The target is the DUF5619 domain-containing protein from an unclassified Cellulosilyticum, possibly just one domain of it.

Target sequence: MIDKEMFELIKSVEPGANIEIDIKALDGLITLIGKYKGGLQQEGFYNPKSGGWSCYESEGWEPCYEFYFQEEGKRKIYIMQIGWKVEAIRIIK

Starting minibinder: GKIRILFIRIPVFDLDEEDVMIVVRVRYEEDGKRREATASIEVPKSKERKIRRIIREIRRRVYELAEEGRISEESLQELLEEVVSQ

Predicted starting complex, target first:
């Protein structure tokens, strides 16, 4: 999915809803199931080629959209970056 | 290194009937490089009235760590444990 599609999808989701996400890990994509914890916001911009972050917009950089996520069976809450880390989002029951 | 705070975010989340979770997220610049450190701690809902004071104290201590050049995930975790235990 492209970043804007993921952002618009998750924007419609209530905090506490169950979601499935595909994330980039060192050894490839992994799928996590858990709860969307809200806090969706843009925190600056990132470079899709390098993952670099900036508070300033620049040509070729993308909005850095982030949200909070709690993996099923875990108590920790993680910050998830759309695009750089999260490659797909699916709403589940 | 010399640290300049870019922002501090301290959201609070419901965990269950008994606890909330405070997450501290700090973005900062150290020696010209942008970095981020994150830590979290569970807080009993019986202390929920004190949450605003806890958040204020966490923010103050993050600035102290920055002045000392000591921001890391480990130092943030220690800070959280100290503030919440008070």
């Amino acid at each position: 999915m492209i970043d804007k599609e993921m952002f618009e999808l998750i924007k419609s989701v209530e905090p506490g809803a169950n979601i499935e996400i595909d994330i980039k890990a060192l050894d490839g994509l992994i799928t996590l199931i858990g709860k969307y914890k809200g806090g969706l916001q843009q925190e600056g911009f990132y470079n899709p080629k390098s993952g670099g972050w900036s508070c300033y917009e620049s040509e070729g950089w993308e909005p850095c959209y982030e949200f909070y996520f709690q993996e099923e069976g875990k108590r920790k809450i993680y910050i998830m970056q759309i695009g750089w880390k999260v490659e797909a989002i699916r709403i589940i029951k | 290194g010399k640290i300049r705070i870019l922002f501090i975010r301290i959201p609070v989340f419901d965990l269950d009937e008994e606890d909330v979770m405070i997450v501290v997220r700090v973005r900062y610049e150290e020696d010209g490089k942008r970095r981020e450190a994150t830590a979290s701690i569970e807080v009993p809902k019986s202390k929920e009235r004190k949450i605003r004071r806890i958040i204020r104290e966490i923010r103050r201590r993050v600035y102290e760590l920055a002045e000392e050049g000591r921001i890391s995930e480990e130092s943030l975790q220690e800070l959280l444990e100290e503030v919440v235990s008070q």

All structures and binding effects here are predictions from computer models, not measurements.

Q: What does valine in place of Leu6 do to the starting binder?

A: Computed binding stays about level. Both side chains rest against the target's Trp53 from the binder's first strand, so the smaller one seems sufficient. The starting design remains the parent, the design on which each variant is built.

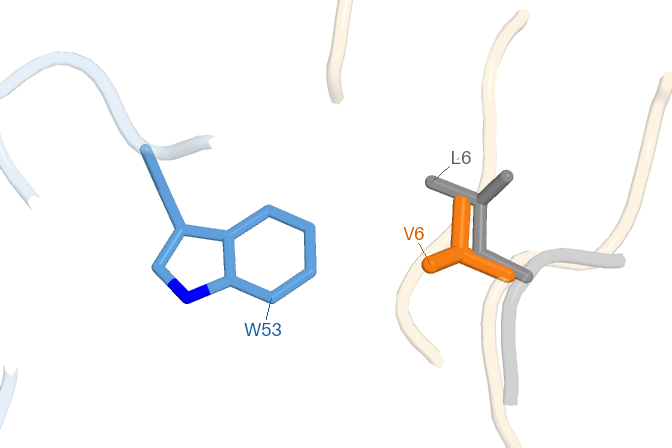
Valine in place of Leu6 beside target Trp53, with the old side chain gray, the new one orange and target residues blue. Throughout, dashed lines are the polar contacts of just the one model drawn; only those that persist from model to model count as bonds in the text.

Q: How about tyrosine in place of Asp14?

A: The variant is expected to be a weaker binder and is dropped. Asp14, in the first strand, makes a backbone hydrogen bond to the target's Lys37. The variant has no reliable modelled position on the target, so the cause is unclear.

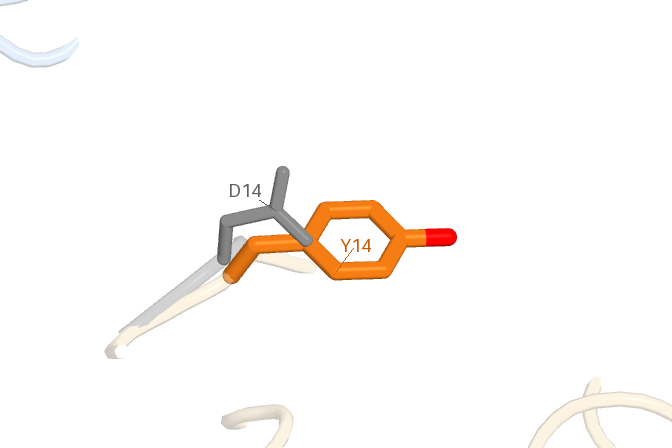
Tyrosine in place of Asp14, with no target residue near enough to draw.

Q: What about alanine in place of Pro11, leucine in place of Ile22 and proline in place of Arg34, together?

A: Computed binding hardly moves, and the parent stays. In the parent, Pro11 lies against target Tyr68, Arg34 contacts target Trp53 and Ser54, and Ile22 has no steady partner. The variant's placement is uncertain, so it says little about any one replacement.

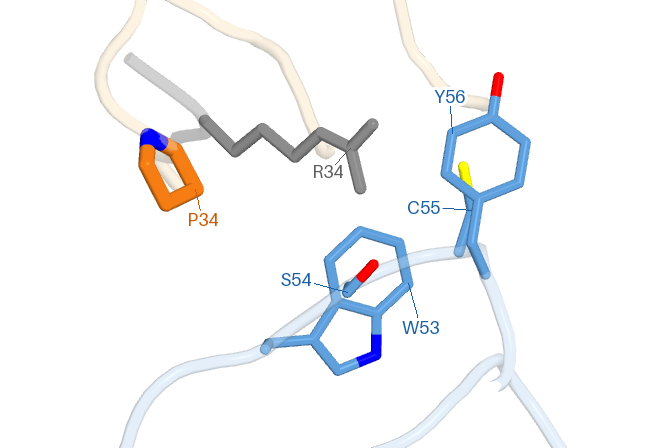
Proline in place of Arg34 near target Trp53 and Ser54.

Q: What happens with glutamine in place of Ser40?

A: Computed binding goes up sharply. Ser40, in the third strand, makes no lasting contact with the target. Glutamine lies against target Lys76 and hydrogen-bonds to the backbone of Ile77, which the binder's Val23 now also touches. The longer side chain probably carries its amide across a gap that serine cannot span. This becomes the parent.

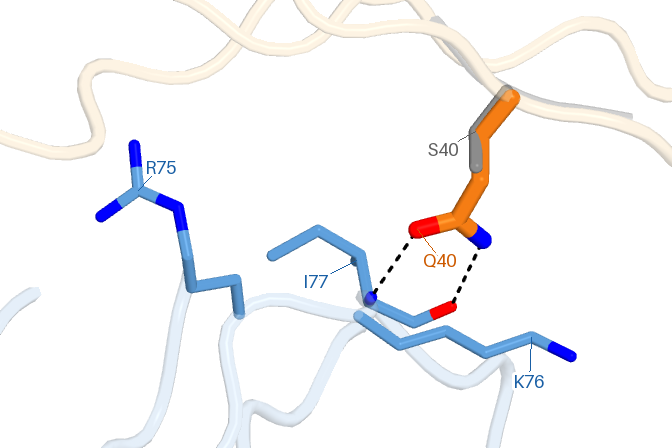
Glutamine in place of Ser40 beside target Lys76 and Ile77.

Q: And proline in place of Arg34, on its own?

A: This is expected to be a stronger binder, and it is carried forward. In the parent, third-strand Arg34 lies against target Trp53 and Ser54 and hydrogen-bonds to the Trp53 backbone. Proline merely grazes Trp53, so the contacts do not explain the gain.

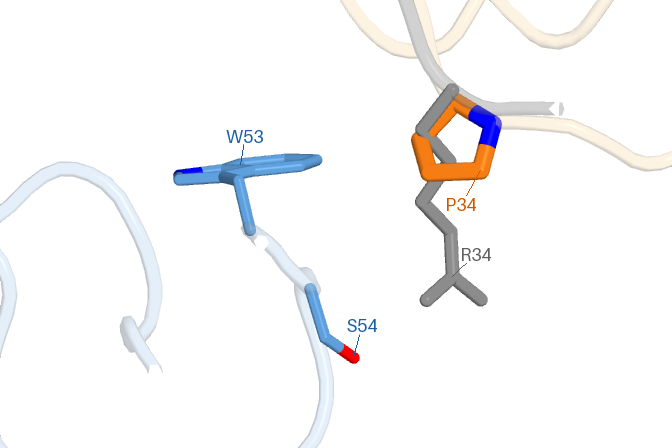
Proline in place of Arg34 beside target Trp53 and Ser54.

Q: What does glutamate in place of Lys50 do?

A: Computed binding goes down, so lysine stays. Neither residue steadily touches the target from this spot in the first helix, although binder Phe7 loses contact with target Trp53. Any effect of the charge reversal is presumably indirect.

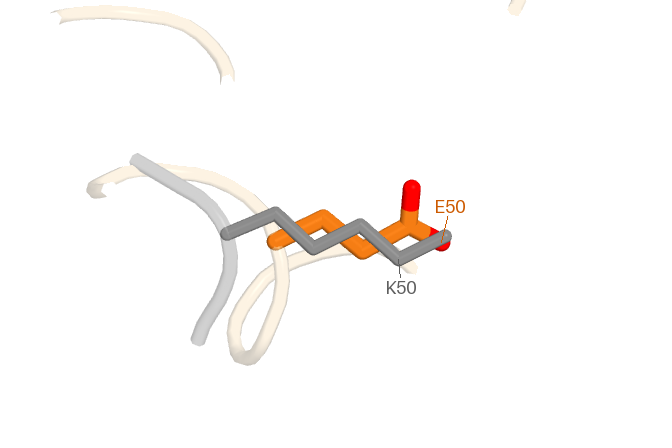
Glutamate in place of Lys50, with no target residue near enough to draw.

Q: How do serine in place of Gly1, arginine in place of Phe7 and alanine in place of Pro11 fare together?

A: Computed binding goes up, and all three enter the parent. Phe7 lies against target Glu43 and Trp53, whereas arginine forms a salt bridge with Glu43. Ala11 keeps proline's contact with target Tyr68, and position 1 has no steady partner either way.

Binder Arg9 also gains contacts with target Gly39, Gln41 and Glu43, while Asp14 loses its backbone bond to target Lys37. Pairing opposite charges plausibly helps, but no replacement can be credited alone.

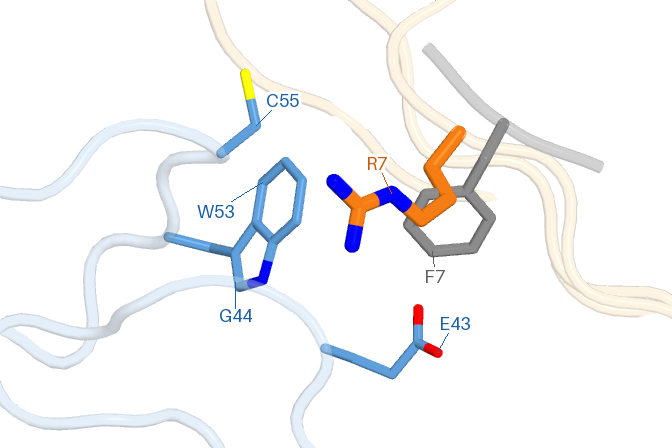
Arginine in place of Phe7 near target Glu43 and Trp53.

Q: What about alanine in place of Met21, methionine in place of Arg27 and alanine in place of Leu79?

A: The variant is expected to be a weaker binder and is set aside. In the second strand, Ala21 scarcely reaches target Ile77, which methionine rests on. Met27 touches target Glu43 and Trp53 but lacks arginine's salt bridge to Glu66. Binder position 79, in the second helix, has no steady contact. Either strand replacement could contribute.

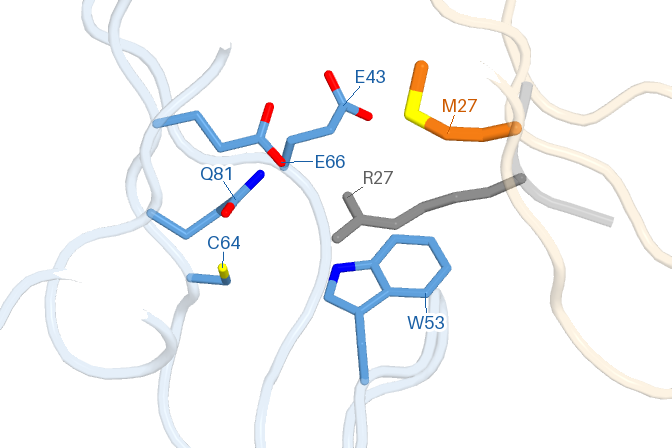
Methionine in place of Arg27 near target Glu43, Trp53 and Glu66.

Q: What happens with methionine in place of Arg9?

A: Computed binding goes down steeply, and arginine is kept. From the first strand, Arg9 forms salt bridges with target Glu43 and Glu66, hydrogen-bonds to Tyr68 and the Gly39 backbone, and lies against Gln41. Methionine only brushes Gln41 and Glu43. It is long too, but lacks the charge and hydrogen-bond donors this site appears to need.

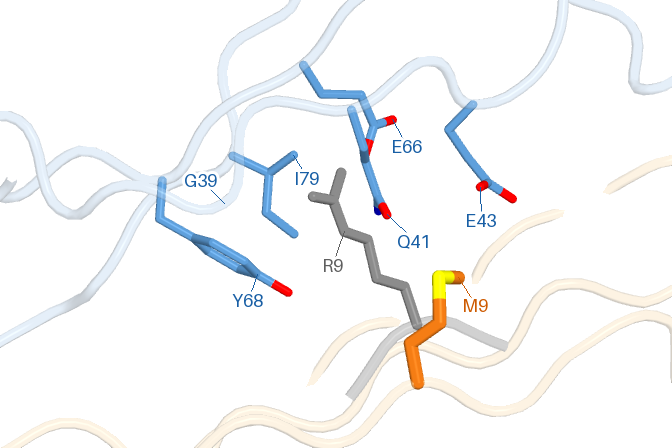
Methionine in place of Arg9 among target Gln41, Glu43, Glu66 and Tyr68.

Q: And threonine in place of Asp16?

A: A much weaker binder is expected, so the parent stands. First-strand Asp16 forms a salt bridge with Arg75 in a target loop. Neutral threonine hardly touches that arginine, and neighbouring binder Leu15 loses it too. The charge pair likely anchors this end of the strand.

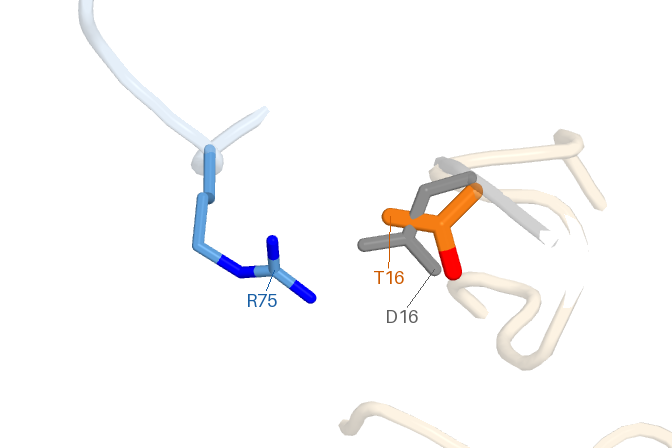
Threonine in place of Asp16 beside target Arg75.

Q: What does glutamate in place of Arg27 do?

A: Computed binding goes down a long way, and the replacement is discarded. Contact with target Trp53 survives, but the salt bridge to Glu66 is gone and the new negative charge sits near target Glu43. Repulsion probably takes over from attraction.

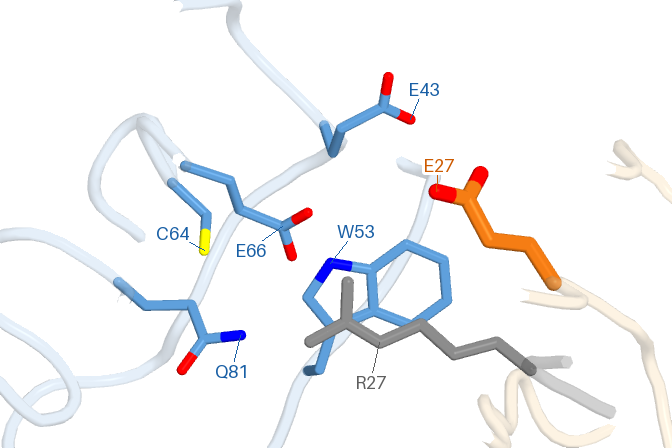
Glutamate in place of Arg27 near target Glu43, Trp53 and Glu66.

Q: How about glutamate in place of Arg25?

A: This is expected to be a weaker binder, so Arg25 stays. That second-strand arginine lies against target Ile79 and pairs with Glu66. Glutamate keeps the Ile79 contact but brings a like charge close to Glu66, a likely penalty.

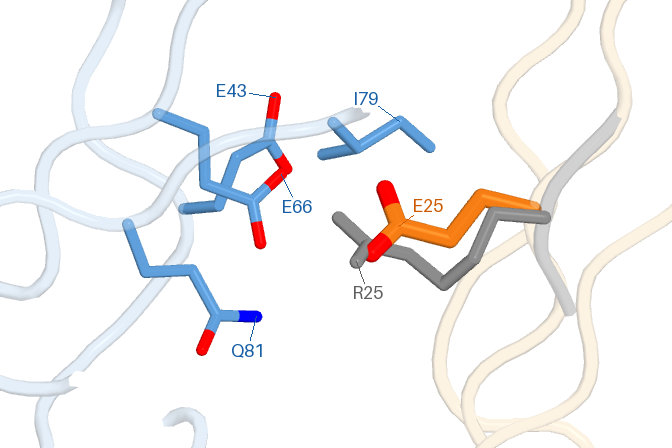
Glutamate in place of Arg25 near target Glu66 and Ile79.

Q: What about phenylalanine in place of Leu6, phenylalanine in place of Arg9 and tryptophan in place of Arg25?

A: Computed binding goes down heavily, and none is kept. The rings all find target surface: Phe6 at Trp53 and Cys55, Phe9 at Gln41 and Glu43, and Trp25 at Glu66 and Ile79. But the arginines' salt bridges and hydrogen bonds vanish. Given the methionine variant at position 9, losing Arg9 may account for much of the drop.

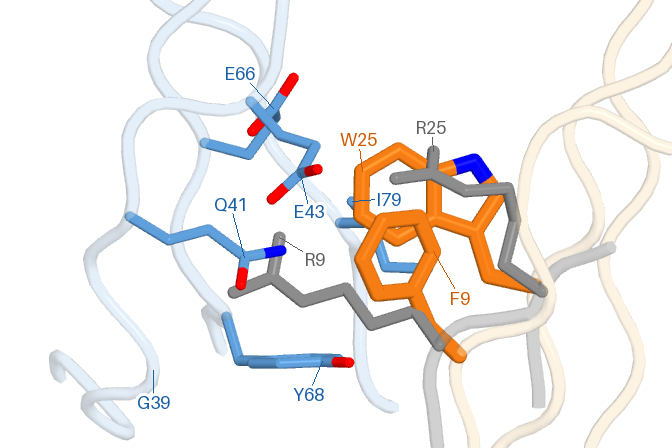
Phenylalanine in place of Arg9 and tryptophan in place of Arg25 near target Glu43, Glu66 and Ile79.

Q: What happens with alanine in place of Arg27?

A: The expectation is a weaker binder, leaving the parent unchanged. Alanine cannot pair with target Glu66 and only skims Trp53, so it probably leaves too little side chain here. New contacts from binder Arg4 and Glu29 to target Tyr56 do not make up the difference.

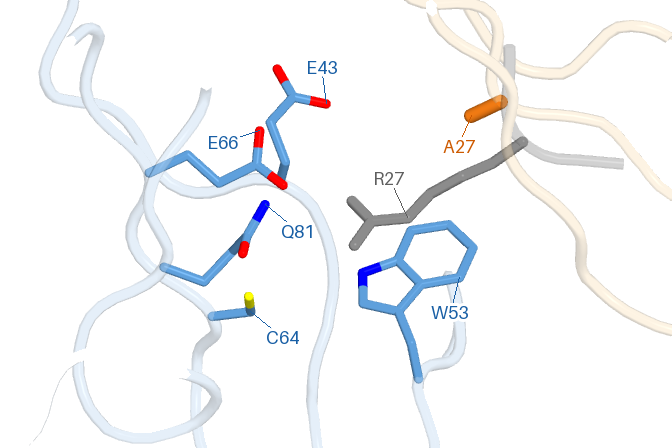
Alanine in place of Arg27 near target Trp53 and Glu66.

Q: And glutamine in place of Arg25?

A: Computed binding goes down, and the parent is retained. Glutamine still touches target Ile79, but offers Glu66 a neutral hydrogen bond instead of a salt bridge. Binder Glu36 also ends up close to Glu66, which may add repulsion.

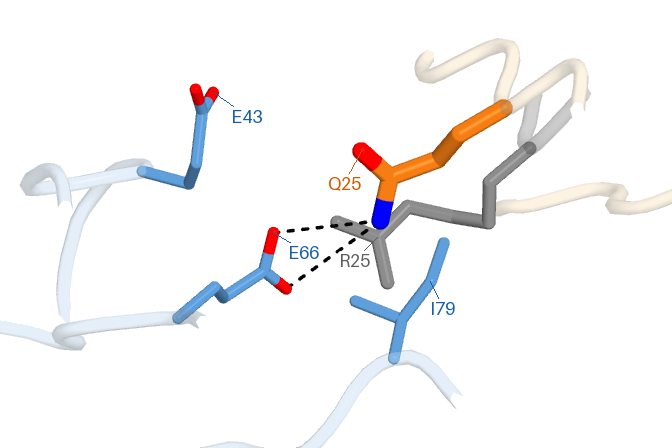
Glutamine in place of Arg25 near target Glu66 and Ile79.

Q: What does methionine in place of Arg27 do alone?

A: It is expected to give a weaker binder and is not adopted. Methionine lies against target Glu43 and Trp53, apparently without making up for the salt bridge to Glu66. It may therefore explain some of the loss in the earlier variant that contained it.

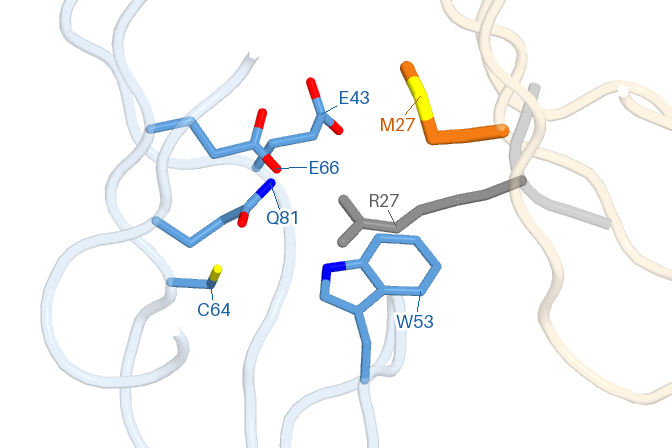
Methionine in place of Arg27 near target Glu43, Trp53 and Glu66.

Q: How about phenylalanine in place of Arg25?

A: Computed binding is essentially unchanged, and the parent stays. The ring rests on target Ile79, and binder Arg7 picks up a salt bridge to Glu66 as position 25 gives one up. That handover, with nonpolar packing, may be why phenylalanine holds level where glutamate and glutamine do not.

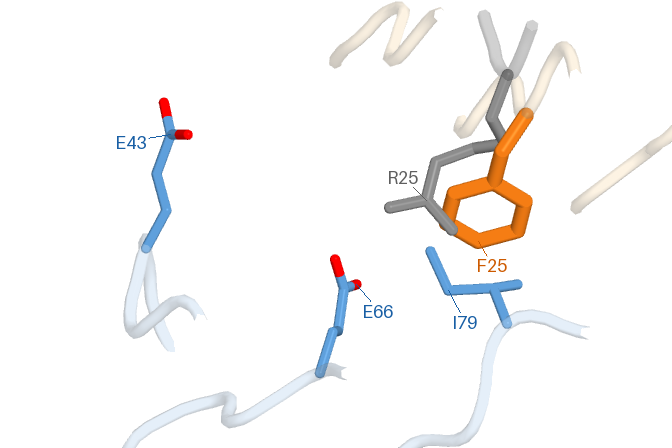
Phenylalanine in place of Arg25 near target Glu66 and Ile79.

Q: What about valine in place of Phe13, tyrosine in place of Val23 and valine in place of Pro34?

A: The variant is expected to be a far weaker binder and is dropped. Val13 touches the same target residues as phenylalanine (Lys37, Tyr68 and Ile77) with a smaller side chain. Tyr23 keeps target Ile77 but trades Tyr68 for Ile79, and Val34 has no steady contact. Binder Arg9 also loses its Gly39 bond and its packing on Tyr68. A poorer fit around Tyr68 is plausible, though the replacements cannot be separated.

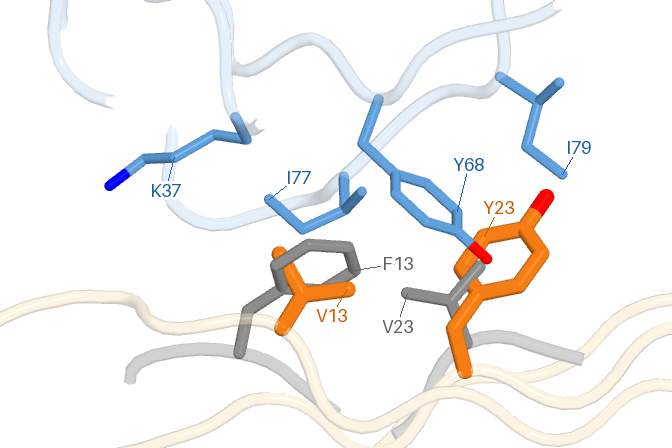
Valine in place of Phe13 and tyrosine in place of Val23 near target Lys37, Tyr68, Ile77 and Ile79.

Q: What happens with isoleucine in place of Arg27?

A: Computed binding stays about the same, so arginine remains. Isoleucine lies against target Glu43 and Trp53, with no salt bridge to Glu66. Methionine touches the same residues yet fares worse, a difference the contacts leave unexplained. Isoleucine's branched shape, which suits strands, may help.

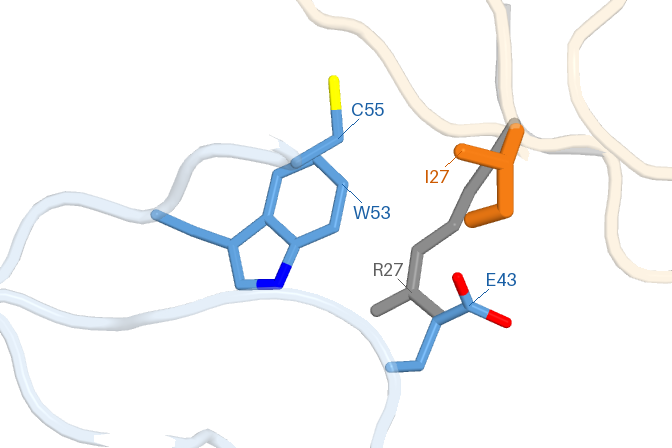
Isoleucine in place of Arg27 near target Glu43 and Trp53, with the old binder laid onto the new pose.

The best design overall carries Ser1, Arg7, Ala11, Pro34 and Gln40. It is expected to be a far stronger binder than the start, and its interface is modelled with confidence.

Final minibinder: SKIRILRIRIAVFDLDEEDVMIVVRVRYEEDGKPREATAQIEVPKSKERKIRRIIREIRRRVYELAEEGRISEESLQELLEEVVSQ

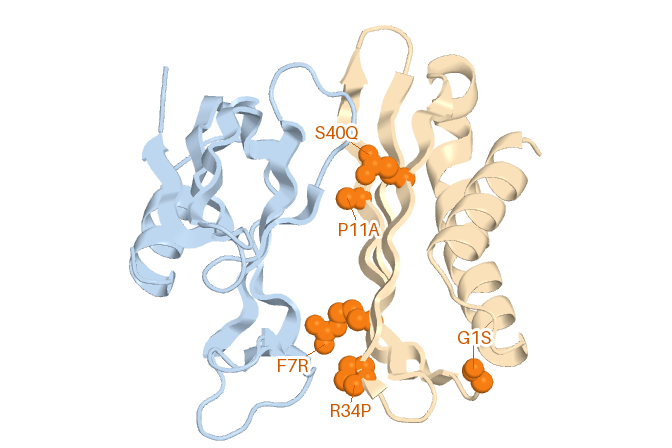
The final complex, with the target pale blue, the binder pale orange and side chains that differ from the start as orange spheres.

For this target, the predictions favor binder strands that match its charges. Facing target Glu43 and Glu66, they favor arginine, above all at binder position 9, supported by positions 7, 25 and 27. Phenylalanine at 25 or isoleucine at 27 is tolerated, each tested singly. Facing target Arg75, they favor negative charge, with binder Asp16 joined by Asp19 and Glu42.

They also favor glutamine at binder position 40, reaching the backbone of target Ile77, and proline at 34, for unclear reasons. Nonpolar binder residues Phe13, Met21 and Val23 cover the patch around target Tyr68 and Ile77, while leucine or valine at 6 rests on target Trp53.

The predictions argue most against removing the charge of binder Arg9 or Asp16, and against glutamate at 27. Glutamate or glutamine at 25, alanine or methionine at 27, tyrosine at 14 and glutamate at 50 are also best avoided.